The target is major sperm protein from Crucibulum laeve, possibly a single domain of it.

Target sequence: MAYEMPIHILPYFPPQSPTSMSVQISSISAKVPINRKTKYHFVEATLNGERIAIQEFHKGNELAQYPFRPPYSLRSGATLKIQIKRKHRFRKDEILIETDFTTEIARKHLEEENTSELTDRVLKSHTNFEIRLSFGMRSCKVFWIAWGQAASSSICS

Starting minibinder sequence: DILRIILETLLAMIRSIDDILNILYELEDKAGDRGKEEIQNIKQRLFNIERDLFGMIHEVRERIEAQ

This is the structural model for those sequences.
Amino acid sequence: MAYEMPIHILPYFPPQSPTSMSVQISSISAKVPINRKTKYHFVEATLNGERIAIQEFHKGNELAQYPFRPPYSLRSGATLKIQIKRKHRFRKDEILIETDFTTEIARKHLEEENTSELTDRVLKSHTNFEIRLSFGMRSCKVFWIAWGQAASSSICS
Amino acid sequence: DILRIILETLLAMIRSIDDILNILYELEDKAGDRGKEEIQNIKQRLFNIERDLFGMIHEVRERIEAQ
């Protein structure tokens, strides 16, 4: 039995075994209240106490986004803590809102969407504060190649 | 262990960039409107460098765990 059909019948990648799949985080998005006093705010992500992402809110802008390059593979058992903070020069930064993210939380969201593809979900919302995350289930190495080239032709999509 | 030396070096680079950013915050408070705009551009470039460093740190940690 031989394949005689064009390549477009075959998906970009065969289904991966469960052990080769991981939660891939592509970006963090954050929102702060409309407030002319919102200076030197930033969104920060830590994993086991170690900072892995930081993005400042631009002056006068309610929105900040941190794209992971390459996408961040979150391991089972790890807790990603995402915080919106106010910067202080001479004392500890102030936590305004925070949330935790785990592979269990990711799986629950993806099951609700009935998808393994990239999804964008609000993780925490309070008043006009918001933390959003873009994530999916993908093979880490394939996603790195497609994302790292910033190519119009993504192998994973 | 060479991977751990690389990791420690990357983390030191992050700390150095953080120190520069703190200085830029102080200068930004004192600057006029044009100066603030230029400092904001420099800060964004430094945050972009930190983003690349975080990616390298992640990769190095993955390799250390694979040993």
């Amino acid at each position: 039995m031989a394949y005689e059909m064009p390549i477009h019948i075959l998906p970009y990648f065969p289904p991966q075994s469960p052990t080769s799949m991981s939660v891939q985080i592509s970006s963090i998005s954050a929102k702060v209240p409309i407030n002319r006093k919102t200076k030197y705010h930033f969104v920060e992500a830590t994993l086991n106490g170690e900072r892995i992402a930081i993005q400042e809110f631009h002056k006068g802008n309610e929105l900040a986004q941190y794209p992971f390059r390459p996408p961040y593979s979150l391991r089972s058992g790890a807790t990603l803590k995402i915080q919106i903070k106010r910067k202080h020069r001479f004392r500890k930064d102030e936590i305004l809102i925070e949330t935790d993210f785990t592979t269990e939380i990711a799986r629950k969201h993806l099951e609700e969407e009935n998808t393994s593809e990239l999804t964008d979900r609000v993780l925490k919302s309070h008043t006009n504060f918001e933390i959003r995350l873009s994530f999916g289930m993908r093979s880490c190495k394939v996603f790195w190649i497609a994302w790292g080239q910033a190519a119009s032709s993504s192998i994973c999509s | 262990d060479i991977l751990r030396i690389i990791l420690e070096t990357l983390l030191a680079m992050i700390r150095s960039i953080d120190d520069i950013l703190n200085i830029l915050y102080e200068l930004e408070d004192k600057a006029g409107d044009r100066g603030k705009e230029e400092i904001q551009n420099i800060k964004q470039r430094l945050f972009n460098i930190e983003r690349d460093l975080f990616g390298m740190i992640h990769e190095v940690r993955e390799r250390i765990e694979a040993q």

All structures and binding effects here are computed estimates that experiments would need to confirm.

## Candidate 1: Tyr25 to Gln

Problem: Does mutating the binder's Tyr25 to Gln reduce binding relative to the parent, the best design so far?

Solution: Yes, predicted binding drops sharply. Tyr25, in helix 1, lies against the target's Tyr40, Glu56 and Lys87 and hydrogen-bonds to Glu56. The variant has no reliable bound structure. Gln can hydrogen-bond too, so the missing ring probably matters.

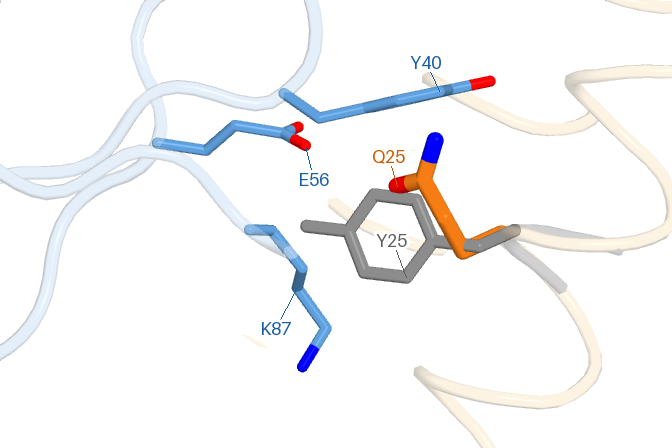
Tyr25 to Gln, overlaid on the parent's pose near Tyr40, Glu56 and Lys87, with the old side chain gray, the new one orange and target residues blue. The close-ups each come from a single predicted structure, whose polar contacts are dashed; the discussion ignores those that don't recur across predictions.

## Candidate 2: Arg51 to Tyr

Problem: How does changing the binder's Arg51 to Tyr affect affinity?

Solution: Predicted affinity closely matches the parent's. In helix 2, Arg51 rests on the target's Tyr66 and Pro67, near the like-charged Arg69. Tyr keeps the Tyr66 contact, hydrogen-bonds to the Pro67 backbone and removes the charge conflict, apparently an even trade. The parent keeps Arg.

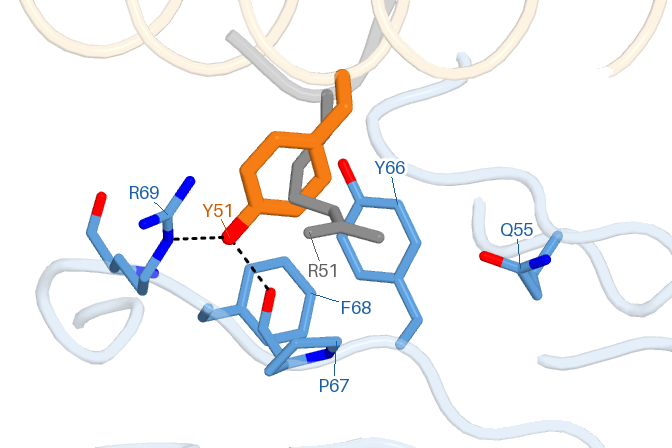
Arg51 to Tyr beside the target's Tyr66, Pro67 and Arg69.

## Candidate 3: Arg61 to Tyr

Problem: Does Arg61 to Tyr undermine what the parent does well?

Solution: Yes, severely, according to the prediction. Arg61, in binder helix 2, forms a salt bridge with the target's Glu50. Neutral Tyr cannot replace that charge pair, which may be why the variant finds no convincing placement.

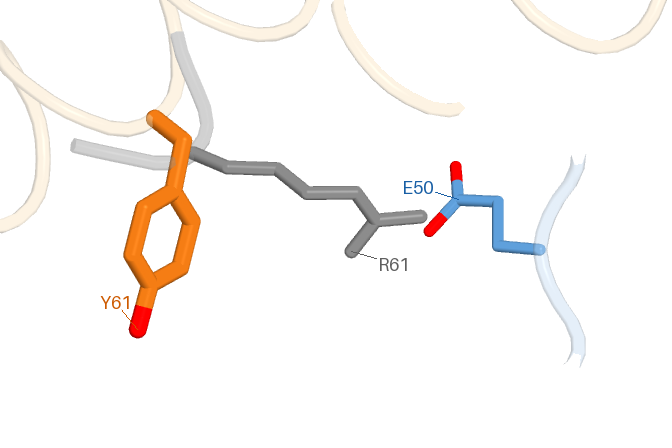
Arg61 to Tyr, overlaid on the parent's pose near the target's Glu50.

## Candidate 4: Gln44 to Lys

Problem: Say we build Gln44 to Lys into the binder. Gain, loss or no real change?

Solution: A large predicted loss. Gln44, in helix 2, hydrogen-bonds to the target's Gln55 and His58. Its amide can both donate and accept hydrogen bonds, whereas charged Lys only donates. That mismatch could explain why the variant's binding mode is uncertain.

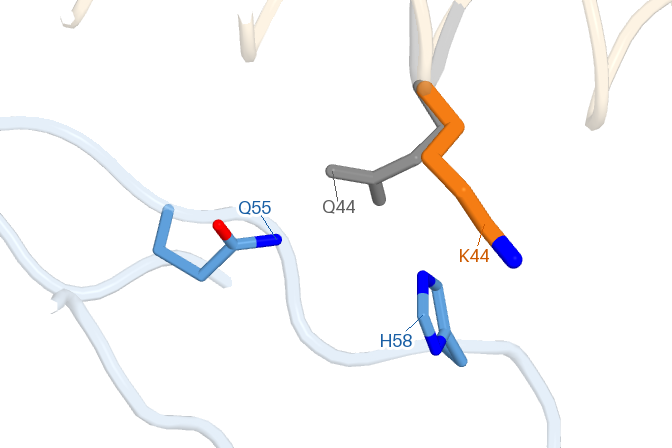
Gln44 to Lys, overlaid on the parent's pose near the target's Gln55 and His58.

## Candidate 5: Phe54 to Met

Problem: What is the verdict on Phe54 to Met?

Solution: Unfavourable, with much weaker predicted binding. Phe54, in binder helix 2, covers a target strand from Arg51 through Ile52 and Ala53 to Ile54. With Met, no dependable complex emerges. Hydrophobicity alone seems insufficient, as a flexible chain lacks the ring's broad, rigid face.

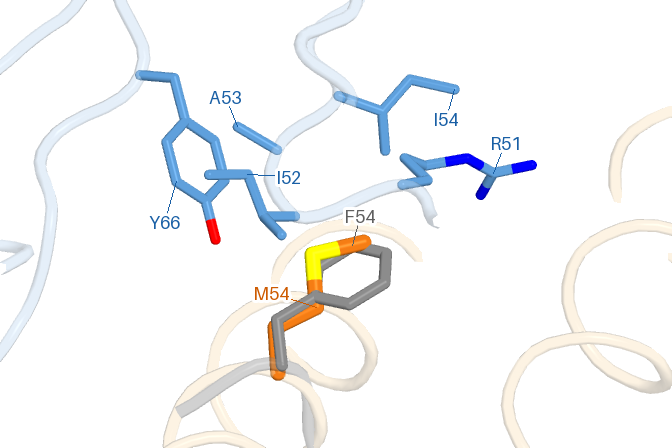
Phe54 to Met beside the target's Arg51, Ile52, Ala53, Ile54 and Tyr66.

## Candidate 6: Glu28 to Arg

Problem: What is Glu28 to Arg likely to do to binding?

Solution: It is predicted to diminish it greatly. Glu28, in binder helix 1, sits against Tyr40 on a target loop. The Arg variant cannot be placed with confidence. A longer, positive side chain may be unwelcome near the target's Lys39 and Lys59.

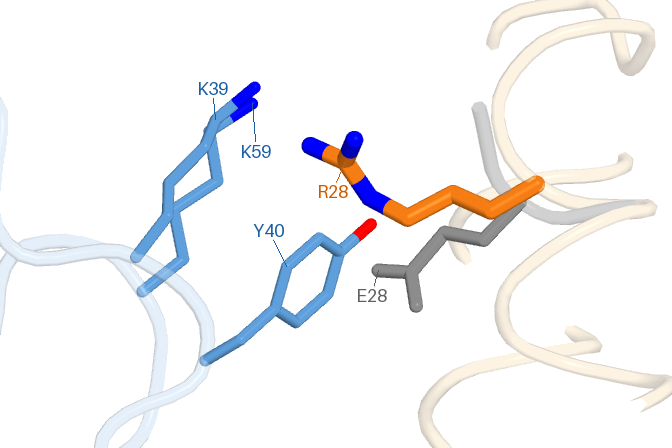
Glu28 to Arg, overlaid on the parent's pose near the target's Lys39, Tyr40 and Lys59.

## Candidate 7: Gly55 to Phe

Problem: Does Gly55 to Phe reduce binding?

Solution: Yes, computed binding falls steeply. Gly55, in binder helix 2, only grazes the target's Arg69, and the variant has no trustworthy pose. Glycine may leave clearance for the target loop, which a bulky ring would crowd.

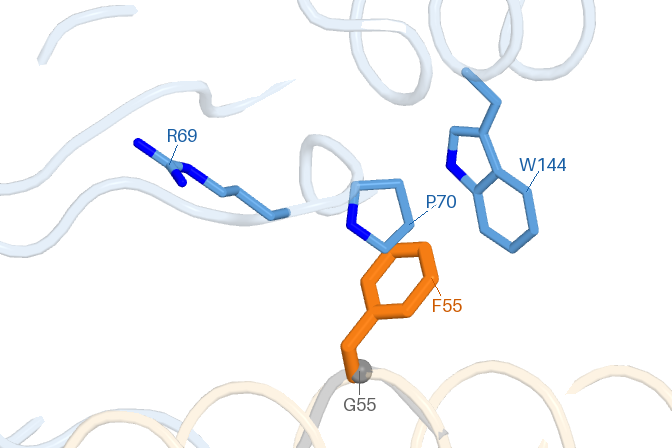
Gly55 to Phe, overlaid on the parent's pose near the target's Arg69, Pro70 and Trp144.

## Candidate 8: Glu28 to Phe

Problem: How does the Glu28 to Phe variant compare with the parent in affinity?

Solution: It is predicted to fall far short. Phe could in principle stack on the target's Tyr40, which Glu28 touches, but no clear binding mode appears. Both Phe and Arg add bulk and remove the negative charge, and either change could be responsible.

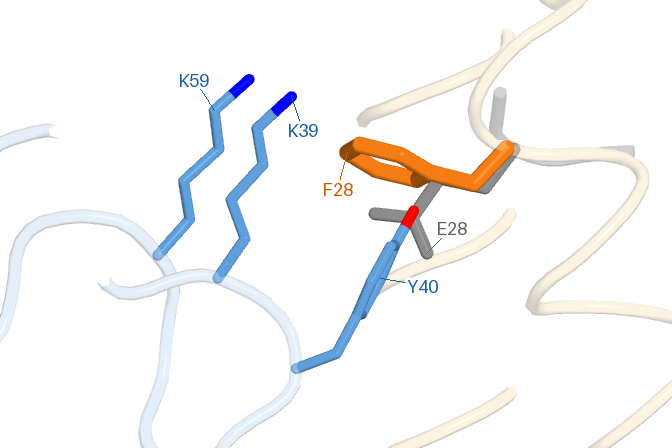
Glu28 to Phe, overlaid on the parent's pose near the target's Lys39, Tyr40 and Lys59.

## Candidate 9: Arg61 to Asp

Problem: Does Arg61 to Asp undermine the parent's binding?

Solution: Yes, the modelled damage is large, and the variant's placement is unreliable. Asp puts a negative charge where Arg paired with the target's negative Glu50. Together with the Tyr result, this suggests that the salt bridge is important.

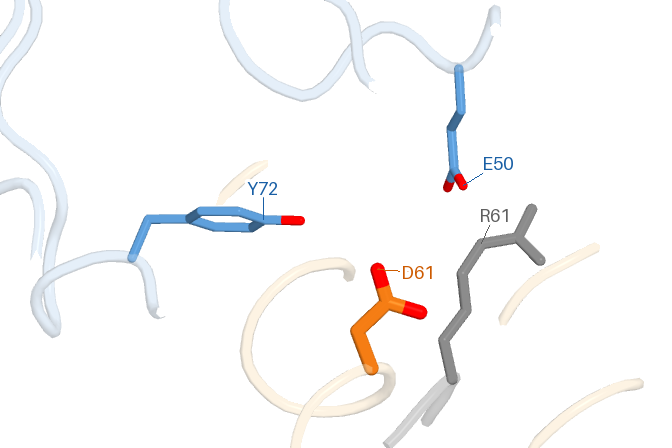
Arg61 to Asp beside the target's Glu50 and Tyr72.

## Candidate 10: Arg51 to Lys

Problem: Suppose the binder's Arg51 becomes Lys. Gain, loss or no real change?

Solution: A heavy predicted loss, with no well-defined complex. Lys keeps the charge but lacks Arg's flat guanidinium group. Since Tyr is tolerated, a broad, flat surface against the target's Tyr66 seems to count for more than charge.

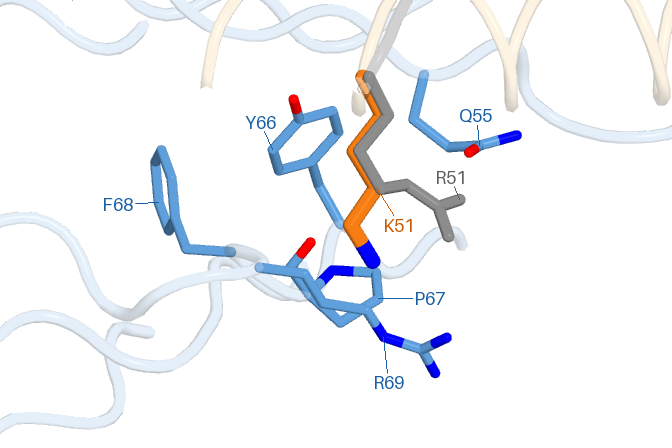
Arg51 to Lys, overlaid on the parent's pose near the target's Tyr66, Pro67 and Arg69.

## Candidate 11: Phe47 to His

Problem: What is the verdict on Phe47 to His?

Solution: Strongly unfavourable for predicted binding. Phe47, in binder helix 2, presses against the target's Ile54 and Glu56. The His variant settles into no credible pose. Its smaller, more polar ring is probably a poor partner for the nonpolar Ile54.

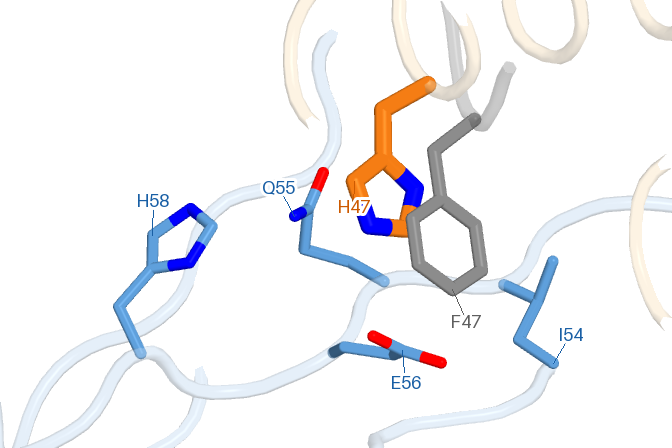
Phe47 to His beside the target's Ile54, Gln55, Glu56 and His58.

## Candidate 12: Arg63 to Leu

Problem: What is Arg63 to Leu likely to do to binding?

Solution: It is predicted to enhance it. Neither residue, in binder helix 2, makes lasting contact with the target. Elsewhere, the binder's Glu59 now touches the target's Pro70, while the binder's Phe54 loses contact with the target's Ile54. The helix may settle differently, but the contacts do not clearly explain the gain. This candidate becomes the parent.

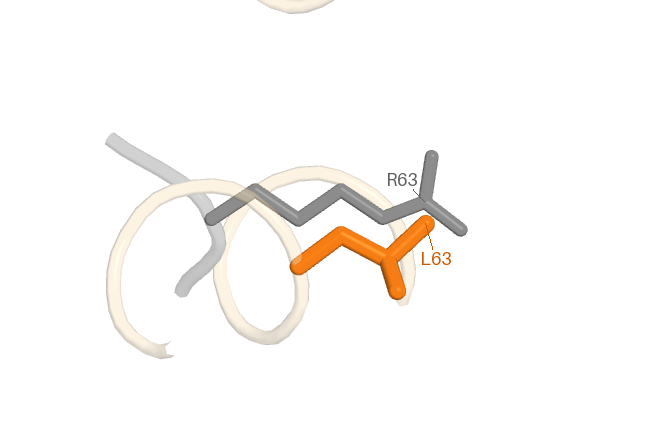
Arg63 to Leu, with no target residue close enough to be drawn.

## Candidate 13: His58 to Glu

Problem: Does changing the binder's His58 to Glu reduce binding?

Solution: Yes, the predicted reduction from the Leu63 parent is large. His58, in helix 2, leans on Tyr72 in a target loop. Glu offers a negative charge and no ring, plausibly a poor match for that aromatic surface, and the variant's pose is doubtful.

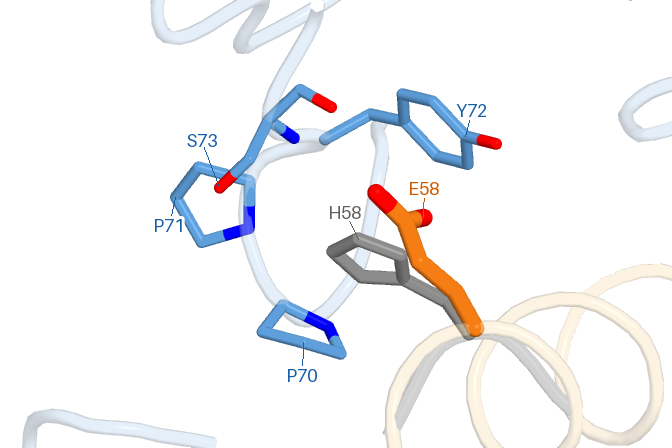
His58 to Glu, overlaid on the parent's pose near the target's Pro70, Pro71, Tyr72 and Ser73.

## Candidate 14: Arg51 to Gln

Problem: With the binder's Arg51 changed to Gln, how does affinity compare with the parent's?

Solution: Computed affinity falls far below it, and no firm binding mode is found. Shorter Gln probably cannot cover the target's Tyr66 and Pro67 as Arg does. The three substitutions here point to a need for both reach and a large, flat group.

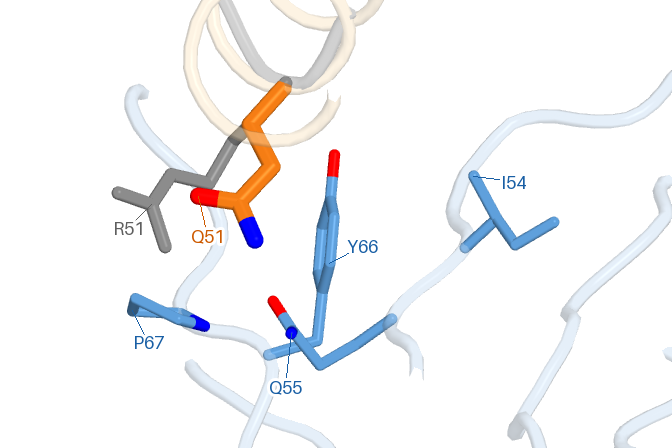
Arg51 to Gln, overlaid on the parent's pose near the target's Ile54, Gln55, Tyr66 and Pro67.

## Candidate 15: Glu59 to Met

Problem: Does Glu59 to Met undermine what the parent does well?

Solution: No, it builds on it, with a large predicted gain. Glu59, in binder helix 2, touches the target's Pro70. Met keeps that contact and also reaches Trp147 on a target helix. A flexible, nonpolar chain likely suits these two rings better than a carboxylate, which is costly to shield from water. This candidate, carrying Leu63 and Met59, becomes the parent.

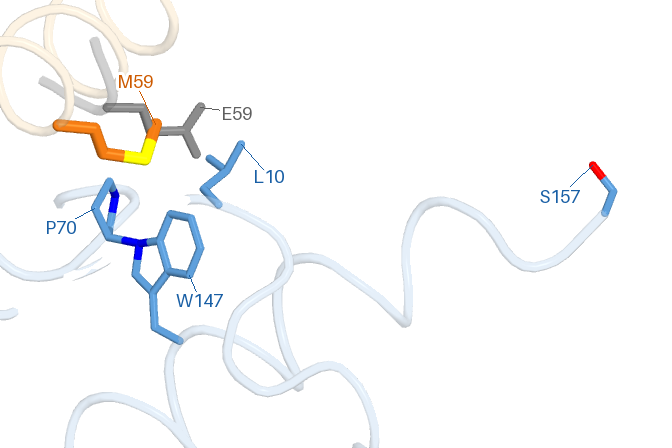
Glu59 to Met beside the target's Leu10, Pro70, Trp147 and Ser157.

## Candidate 16: Glu28 to Gln

Problem: Say we introduce Glu28 to Gln. Gain, loss or no real change?

Solution: A predicted loss, though milder than with Arg or Phe. Like Glu in this parent, Gln touches and hydrogen-bonds to the target's Tyr40. Elsewhere, the binder's Gln40 gains a hydrogen bond to the target's Glu56, Gln44 switches from the target's Gln55 to its His58, and Met59 loses Trp147. All three replacements at position 28 remove the negative charge, so it probably helps, although the lost Trp147 contact may also contribute here. The parent keeps Glu.

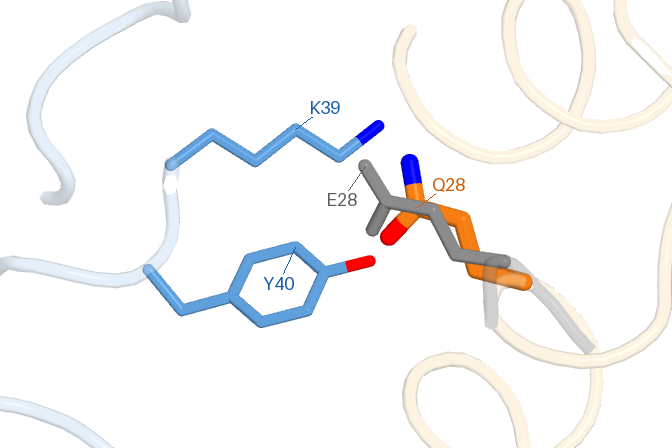
Glu28 to Gln beside the target's Lys39 and Tyr40.

## What the target wants from a binder

The best design is candidate 15, which carries Arg63 to Leu and Glu59 to Met. It has a confidently modelled interface and is predicted to bind far better than the start.

Final sequence: DILRIILETLLAMIRSIDDILNILYELEDKAGDRGKEEIQNIKQRLFNIERDLFGMIHMVRELIEAQ

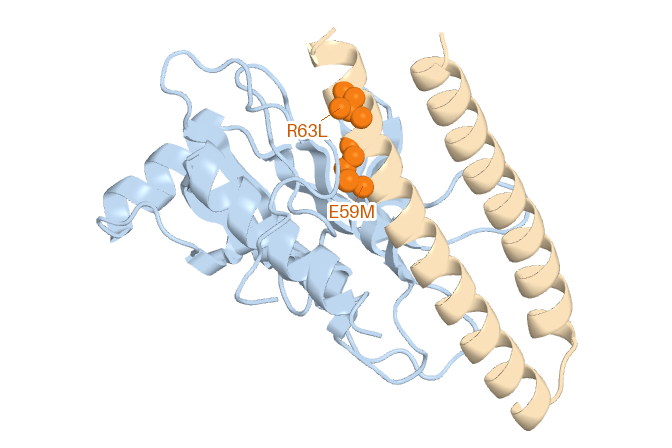
The final complex, with the target pale blue, the binder pale orange and the side chains that differ from the start as orange spheres.

The predictions favor aromatic rings at binder positions 25, 47, 54 and 58: Tyr against the target's Tyr40, Glu56 and Lys87, two Phe residues along its strand from Arg51 to Glu56, and His against its Tyr72. Binder position 51 suits a long, flat side chain, Arg or Tyr, over the target's Tyr66. Nonpolar Met at 59 brings the largest predicted gain, reaching the target's Pro70 and Trp147, and Leu at 63 appears to help indirectly.

Among the binder's polar residues, the predictions favor Glu28 beside the target's Tyr40, Gln44 bonded to its Gln55 and Arg61 paired with its Glu50. Further modelled salt bridges, untested by mutation, join the binder's Asp18 and Glu50 to the target's Arg51, Lys43 to its Glu56, and Glu62 and Glu65 to its Arg75.

They argue against replacing the binder's interface rings with smaller or more polar groups, removing the charge at 28 or 61, using Lys at 44, using Lys or Gln at 51, and putting a bulky ring in place of Gly55.